The binder covered two neighbouring patches on a Rha family transcriptional regulator from Sphingomonadaceae. One was a short loop flanked by helices, rich in charged and polar side chains. The other was a more hydrophobic helical face, edged by arginine and lysine.

Target: MQKAADIIDALGGTSAVARALEITPSTVSSWKTSGRIPRWRMPLVEALALKLGANLTDKQHAGSPETTISEL

Starting antibody Fv: VH: QVQLQQSGPRLVRPSQTLSLTCAISGDPDTKALSFYSWIRQSPSRGLEWLGRTSSDPNIPNDYAVSVKSRITVNPDTSRNQFTLQLNSVTPEDTALYYCARLEVDDDDNRRYYWGQGTLVTVSS VL: QSALTQPASVSGSPGQSITISCTGTSSDGEYLGFVTWYQQHPDKAPKVLLYYLSMRPSGVSSRFSGSKSGNTASLTISGLQAEDQADYHCSSIAGDDPRVFGGGTKLTVL

A model of the two together, with the target as the first chain:
């Protein structure tokens, strides 16, 4: 499943998510590798997506989503 | 134990640059990811978060909207410290300035450290 | 730009539970999961009590707990003790700011 990687990319990539959540980039990378974001992290990830206008459920669009990363 | 020791001028004139340094001593975990922040406190505005940098050069800095055009926060890993520079200060920048450090590991264990505070007065 | 609103003061007696609120705007309510709570004794730096709304760092008493409802995050201090007398602050994302603080709450232990 590509969901975790697509979500992280829609939020601006590993470093941007690490920045926003104040967690290590290796933690974020492990989500991409495993294909799963831990369920207890998902409410914060979803809040970030709403702030950024990112579509977490539609990763089949051509090109990048029109999303600006908000600072944390 | 890890300690943060602040240094810098206590009086700065309007239009100058305020520069503060936060030195980290003790036995810090240099392998953990660290986030370094500056926060200030004044009677009129309370606590204000100013900005953050980190020990990972690939993680961008963050700054508060109100100071974003005038502020720089940088790590100085060779001297085990980090700095604040705030340009073009006015008397409204008078405050007690704190530095803070968050250490985070891959298991999300978090350790928080704060400096002692530096009262900076901006006045002619 | 949004702000976090806290009551100016609260009071309680030893052994009681008290709650301190931190209210965002409706547009900021979704970010209450990023709330950090701080305790600050006079003339001291703040100390982090809770992060991510309800998570306790090592060394923080389980008497401190966090929750949210609607746009309001709450810090609850159970078994109130004299040393709990302090200022309490919340912070979170607000509007375009990566982090803002609430106005602070002075807790008096009677």
């Amino acid at each position: 499943m590509q969901k975790a990687a697509d979500i992280i990319d829609a939020l601006g990539g590993t470093s941007a998510v690490a920045r926003a959540l104040e967690i290590t980039p290796s933690t974020v990378s492990s989500w991409k590798t495993s294909g799963r974001i831990p369920r207890w992290r998902m409410p914060l990830v979803e809040a970030l997506a709403l702030k950024l206008g990112a579509n977490l459920t539609d990763k089949q669009h051509a090109g990048s989503p029109e999303t600006t990363i908000s600072e944390l | 134990q890890v300690q943060l020791q602040q240094s810098g001028p206590r009086l700065v004139r309007p239009s100058q640059t305020l520069s503060l340094t936060c030195a980290i001593s003790g036995d810090p975990d240099t392998k953990a990811l660290s986030f370094y922040s500056w926060i200030r406190q004044s009677p009129s505005r309370g606590l204000e978060w100013l900005g953050r940098t980190s020990s990972d050069p690939n993680i961008p800095n963050d700054y508060a909207v109100s100071v974003k055009s005038r502020i720089t926060v940088n790590p100085d890993t060779s001297r085990n410290q980090f700095t604040l520079q705030l340009n073009s200060v006015t008397p409204e920048d008078t405050a007690l300035y704190y530095c803070a450090r968050l250490e985070v590991d891959d298991d999300d264990n978090r350790r928080y450290y704060w400096g002692q505070g530096t009262l900076v007065t901006v006045s002619s | 730009q949004s702000a976090l609103t806290q009551p100016a003061s609260v009071s309680g007696s030893p052994g009681q539970s008290i709650t301190i609120s931190c209210t965002g705007t409706s547009s900021d309510g979704e970010y209450l999961g990023f709330v950090t709570w701080y305790q600050q004794h006079p003339d001291k730096a703040p100390k982090v009590l809770l992060y991510y709304l309800s998570m306790r760092p090592s060394g923080v008493s389980s008497r401190f707990s966090g929750s949210k409802s609607g746009n309001t995050a709450s810090l609850t201090i159970s078994g109130l003790q004299a040393e709990d007398q302090a200022d309490y602050h919340c912070s979170s994302i607000a509007g375009d700011d990566p982090r803002v603080f609430g106005g602070g709450t002075k807790l008096t232990v009677l």

All structures and outcomes here were computed, and none was measured. Numbering is sequential along each chain. Antibody residues are marked heavy or light, and unmarked residues belong to the target.

At the start, the heavy chain mainly covered the stretch from R19 to T27, while the light chain lay against L21 and the helix bearing L44, A47 and K51. Each variant was compared with the baseline, the best design up to that point.

## Variant 1: heavy 61, light 55

The substitutions were N to G at heavy position 61 and M to F at light position 55. The asparagine's backbone had hydrogen-bonded to R19, while the methionine had no consistent contact. The result was a large predicted gain, and this variant became the baseline.

Heavy G61 kept the backbone bond, and light F55 packed against W40, as did heavy D108. Light G95 lost its bond to K51. Pairing two aromatic rings plausibly helped, although neither substitution was tested alone.

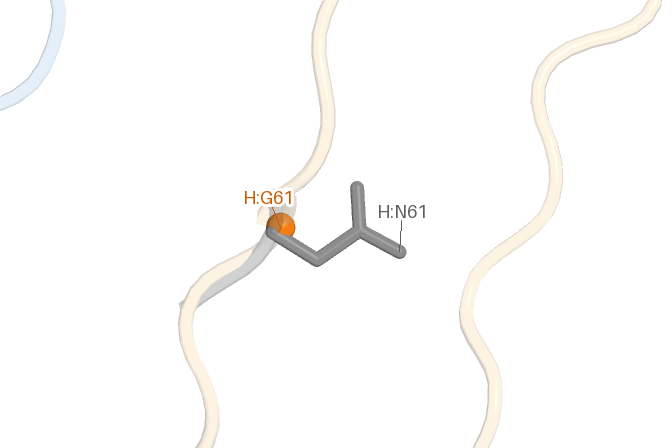
N to G at heavy 61, with the old side chain gray and the new orange; target residues, blue in close-ups, are too distant to appear here. Throughout, dashed lines are the polar contacts of just the one model drawn; the text counts only contacts that most of the models share.

## Variant 2: heavy 105 and 106

D to L at heavy position 105 accompanied D to Y at heavy position 106. The first aspartate had grazed T24, and the second had hydrogen-bonded to T24 and S26. A large predicted loss followed. Neither replacement held a steady contact, suggesting that these target hydroxyls suited a compact, charged acceptor.

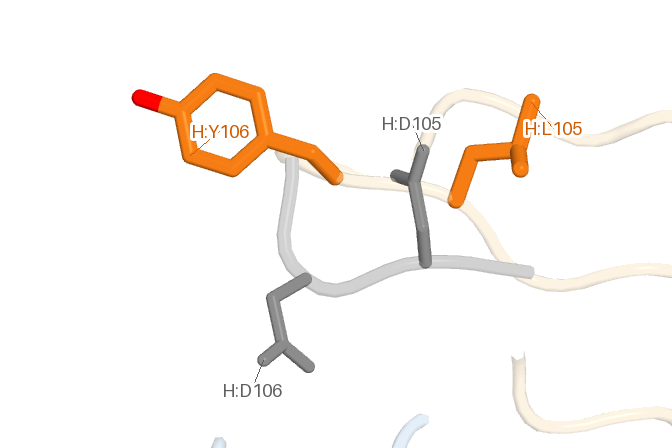
D to L at heavy 105 and D to Y at heavy 106, with the old binder overlaid on the new pose.

## Variant 3: heavy 35 and 58

This variant combined F to R at heavy position 35, which had packed against E22, with N to H at heavy position 58, which had brushed S15. The predicted loss was large. Arginine might seem a natural partner for E22, but no reliable pose emerged to explain the result.

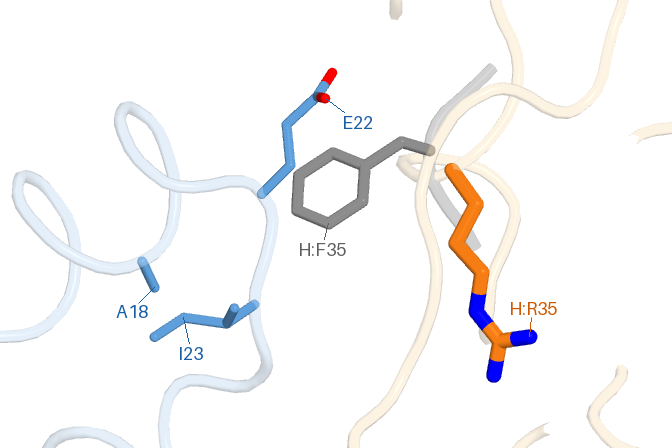
F to R at heavy 35, overlaid on the baseline pose beside A18, E22 and I23.

## Variant 4: heavy 33 and 106

Two side chains shrank, L to A at heavy position 33 and D to S at heavy position 106. The leucine had rested on T24, and the aspartate had bonded to T24 and S26. The pair brought a large predicted loss and an uncertain pose. Trimming both may have left T24 poorly supported.

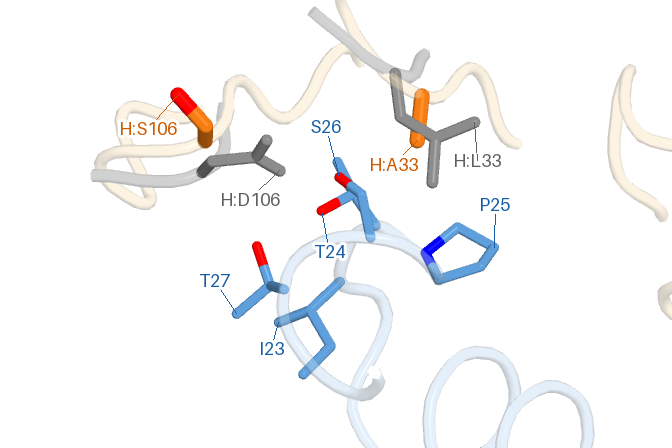
L to A at heavy 33 and D to S at heavy 106, near I23 through T27.

## Variant 5: heavy 102 and 110

L to I at heavy position 102 came with R to E at heavy position 110. Both originals had packed against E22, and the arginine had also formed a salt bridge with it and bonded to its backbone. There was a large predicted loss. The complex could not be modelled confidently, but repulsion between the two glutamates was a likely contributor.

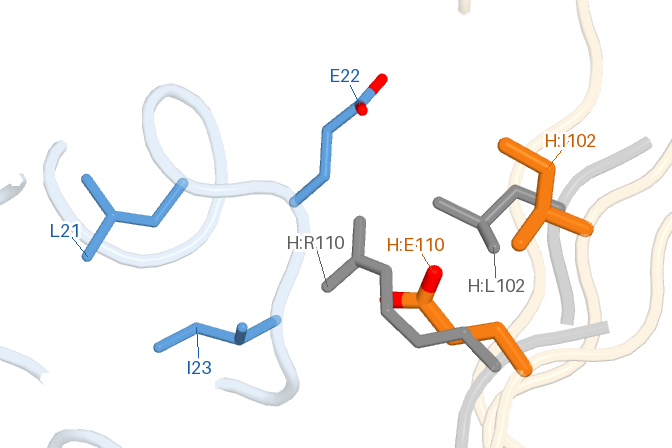
L to I at heavy 102 and R to E at heavy 110, overlaid on the baseline pose beside L21, E22 and I23.

## Variant 6: heavy 104 and 108

Here V to R at heavy position 104 joined D to F at heavy position 108. The valine had touched I23, while the aspartate had contacted W40 and paired with R41. This gave a large predicted loss, with no dependable pose. Removing an acid and adding a base may have spoiled the charge match with R41.

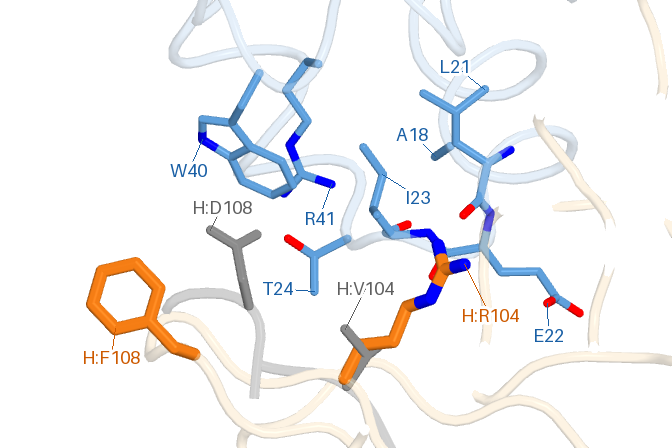
V to R at heavy 104 and D to F at heavy 108, overlaid on the baseline pose near I23, W40 and R41.

## Variant 7: heavy 56 and 58

D to Y at heavy position 56 and N to V at heavy position 58 replaced residues that had only skimmed P25 and S15, respectively. The variant showed a large predicted loss.

The tyrosine packed against P25 and the valine's backbone bonded to S15, but the pose shifted. Packing disappeared between heavy R52 and E22, heavy P60 and R19, and light E30 and K51. The new contacts apparently did not repay that disturbance.

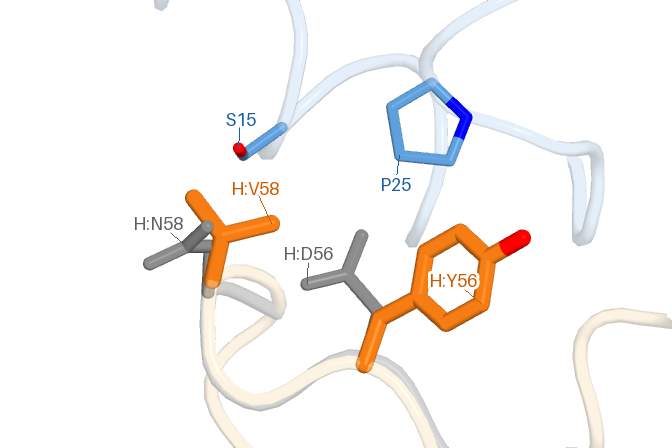
D to Y at heavy 56 and N to V at heavy 58, with S15 and P25.

## Variant 8: heavy 59, light 93

The substitutions were I to V at heavy position 59, which had lain against R19 and P25, and I to E at light position 93, which had lain against K51. Together they produced a large predicted loss.

Both kept their partners, and salt bridges formed from light E93 to K51 and from light R99 to E22. However, heavy R52 stopped packing against E22, light E30 left L50 and K51, and heavy R110 neared the similarly charged R41. These costs may have outweighed the bridges.

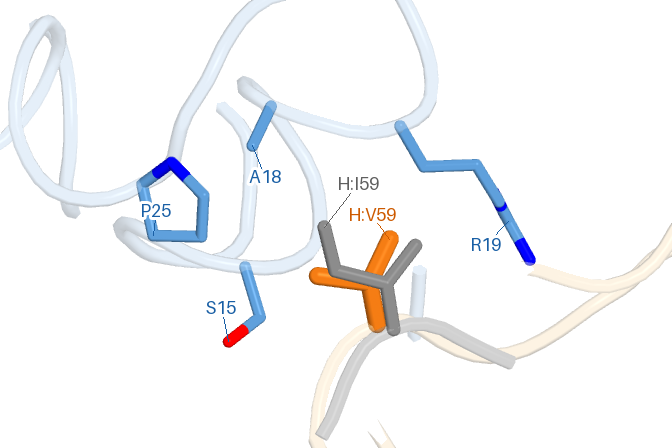
I to V at heavy 59, with S15, A18, R19 and P25.

## Variant 9: heavy 104, light 34

V to H at heavy position 104 was paired with F to W at light position 34. The valine had contacted I23, and the phenylalanine had nestled among L21, L44, A47 and L48. The predicted loss was large and the pose unresolved. Either larger side chain could have crowded its site.

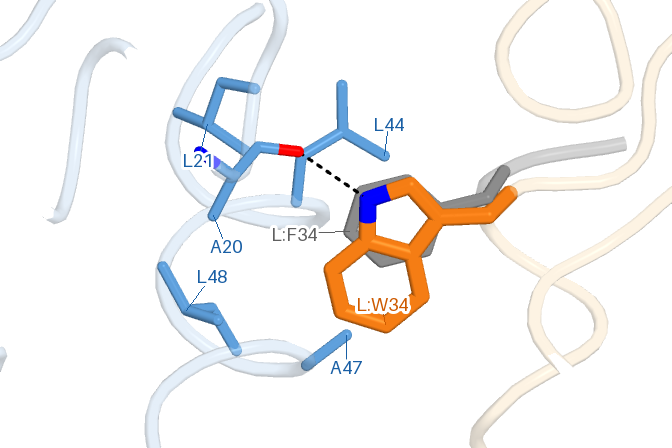
F to W at light 34, among A20, L21, L44, A47 and L48.

## Variant 10: heavy 59 and 104

This variant carried I to L at heavy position 59 and V to Y at heavy position 104. The isoleucine had covered R19 and P25, and the valine I23. A large predicted loss resulted, without a trustworthy pose. All three replacements at heavy 104 were larger than valine, hinting at limited room, though each came with another substitution.

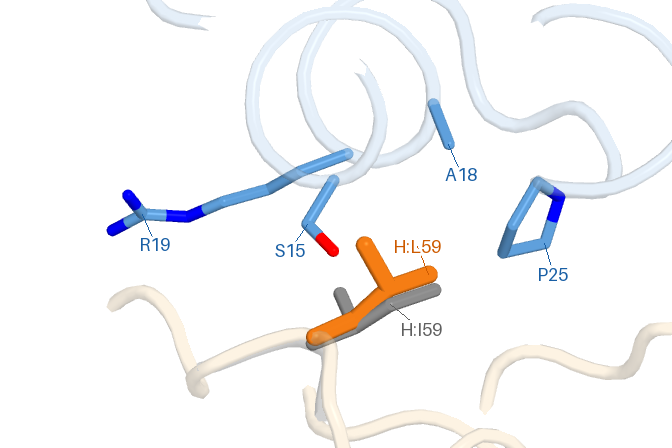
I to L at heavy 59, overlaid on the baseline pose beside S15, A18, R19 and P25.

## Variant 11: heavy 52 and 106

R to E at heavy position 52 accompanied D to S at heavy position 106. The arginine had bridged to E22 while close to the positive R19, and the aspartate had bonded to T24 and S26. The outcome was a large predicted loss. Although the pose was uncertain, giving up these bonds probably cost more than any attraction to R19 could return.

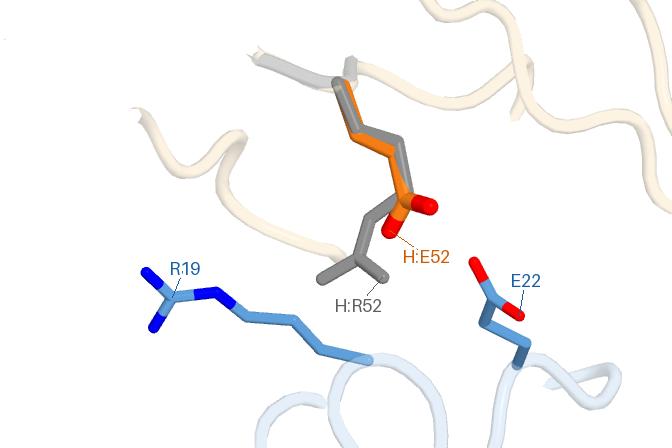
R to E at heavy 52, overlaid on the baseline pose beside R19 and E22.

## Variant 12: light 31 and 94

Y to L at light position 31 and A to S at light position 94 changed residues with no stable target contact in the baseline. A predicted gain made this the new baseline.

The leucine packed against A47, and the serine's backbone bonded to K51. Heavy F35 and heavy R52 gained contacts with R19, while some heavy-chain packing was lost, including that of heavy D108 on W40. Leucine may have fitted the helix better, but the substitutions' effects could not be separated.

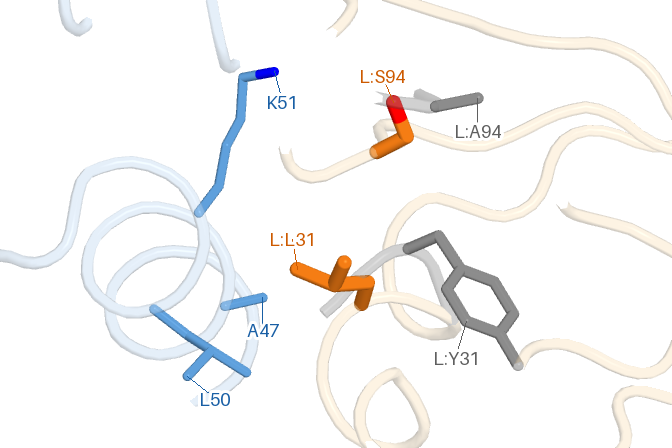
Y to L at light 31 and A to S at light 94, with A47, L50 and K51.

## Variant 13: light 33 and 95

Two glycines were replaced, G to A at light position 33 and G to L at light position 95. They had made glancing contact with L44 and K51, respectively. The pair yielded a predicted gain and was carried forward.

The alanine packed against P43 and L44, whereas the leucine only brushed L50 and K51. Heavy R110 no longer sat close to R41, and light Y52 lost a hydrogen bond to that residue. The added methyl may have filled a small gap, and replacing glycines may have steadied the loops.

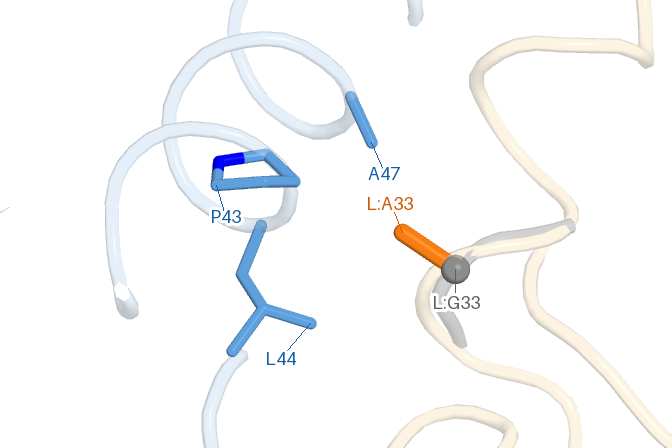
G to A at light 33, with P43, L44 and A47.

## Variant 14: heavy 58 and 102

N to S at heavy position 58 came with L to N at heavy position 102. In this baseline, the former site bonded to S15 through its backbone and the latter packed against E22. Predicted binding was essentially unchanged, so the baseline stayed. Serine kept the backbone bond, and the new asparagine hydrogen-bonded to E22, perhaps offsetting the lost packing.

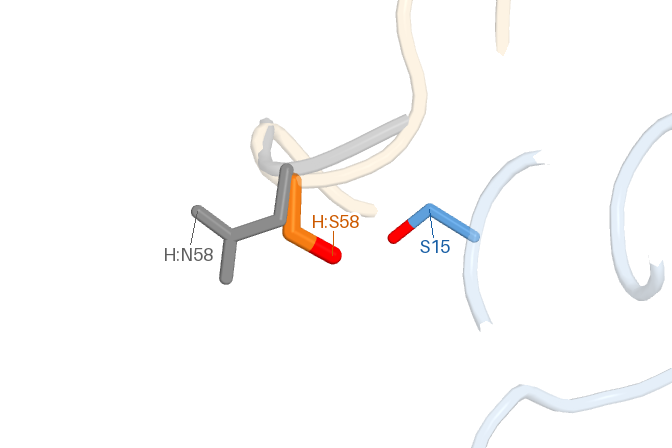
N to S at heavy 58, with S15.

## Variant 15: heavy 58 and 60

N to D at heavy position 58 and P to K at heavy position 60 altered residues whose backbones had bonded to S15 and R19, respectively. Neither a gain nor a loss was predicted, and the substitutions were not kept. Both bonds persisted, probably because they depended little on these side chains.

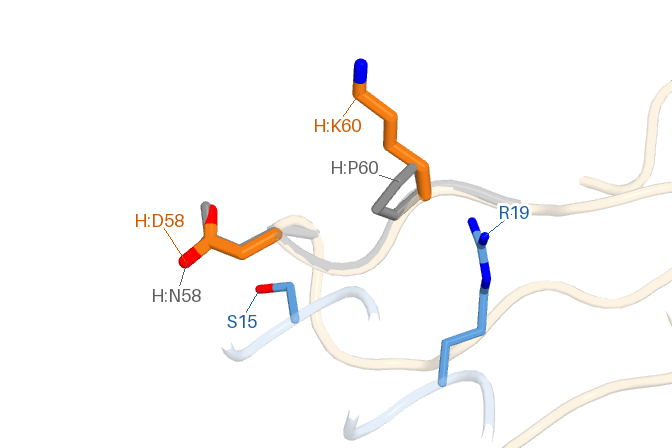
N to D at heavy 58 and P to K at heavy 60, with S15 and R19.

## The resulting design

Variant 13 was the best overall, a large predicted gain over the start, with a confidently modelled interface. It carried heavy G61 together with light L31, light A33, light F55, light S94 and light L95.

Final sequence: VH: QVQLQQSGPRLVRPSQTLSLTCAISGDPDTKALSFYSWIRQSPSRGLEWLGRTSSDPNIPGDYAVSVKSRITVNPDTSRNQFTLQLNSVTPEDTALYYCARLEVDDDDNRRYYWGQGTLVTVSS VL: QSALTQPASVSGSPGQSITISCTGTSSDGELLAFVTWYQQHPDKAPKVLLYYLSFRPSGVSSRFSGSKSGNTASLTISGLQAEDQADYHCSSISLDDPRVFGGGTKLTVL

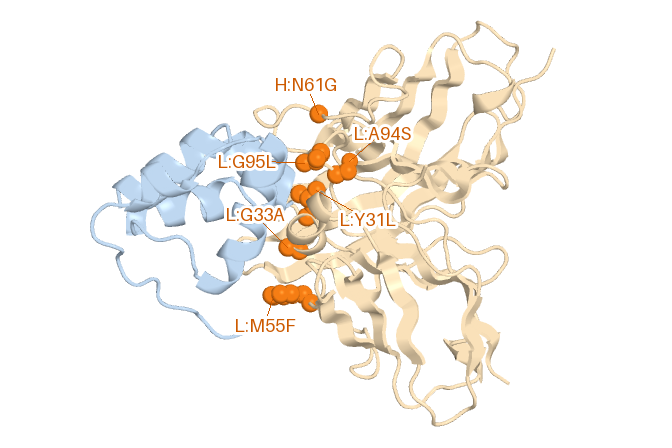
The final complex, with the target pale blue, the binder pale orange and side chains that differ from the start as orange spheres.

Around the target's loop, the predictions favored matched charges: heavy R52 and heavy R110 at E22, heavy D62 at R19, and heavy D108 at nearby R41. They also favored keeping heavy D106 as an acceptor for T24, with hydrophobic support from heavy L33, heavy F35, heavy I59 and heavy V104. Heavy positions 58, 60 and 102 tolerated some polar replacements.

On the helical face, they favored aromatic rings at light 34 against L21 and L44 and at light 55 against W40. Smaller nonpolar residues suited light 31 and 33, and backbone hydrogen bonds held K51.

Because substitutions came in pairs, these preferences remained inferences. The predictions argued against reversing the charges around E22, enlarging already packed side chains, and adding a local contact at the expense of packing elsewhere.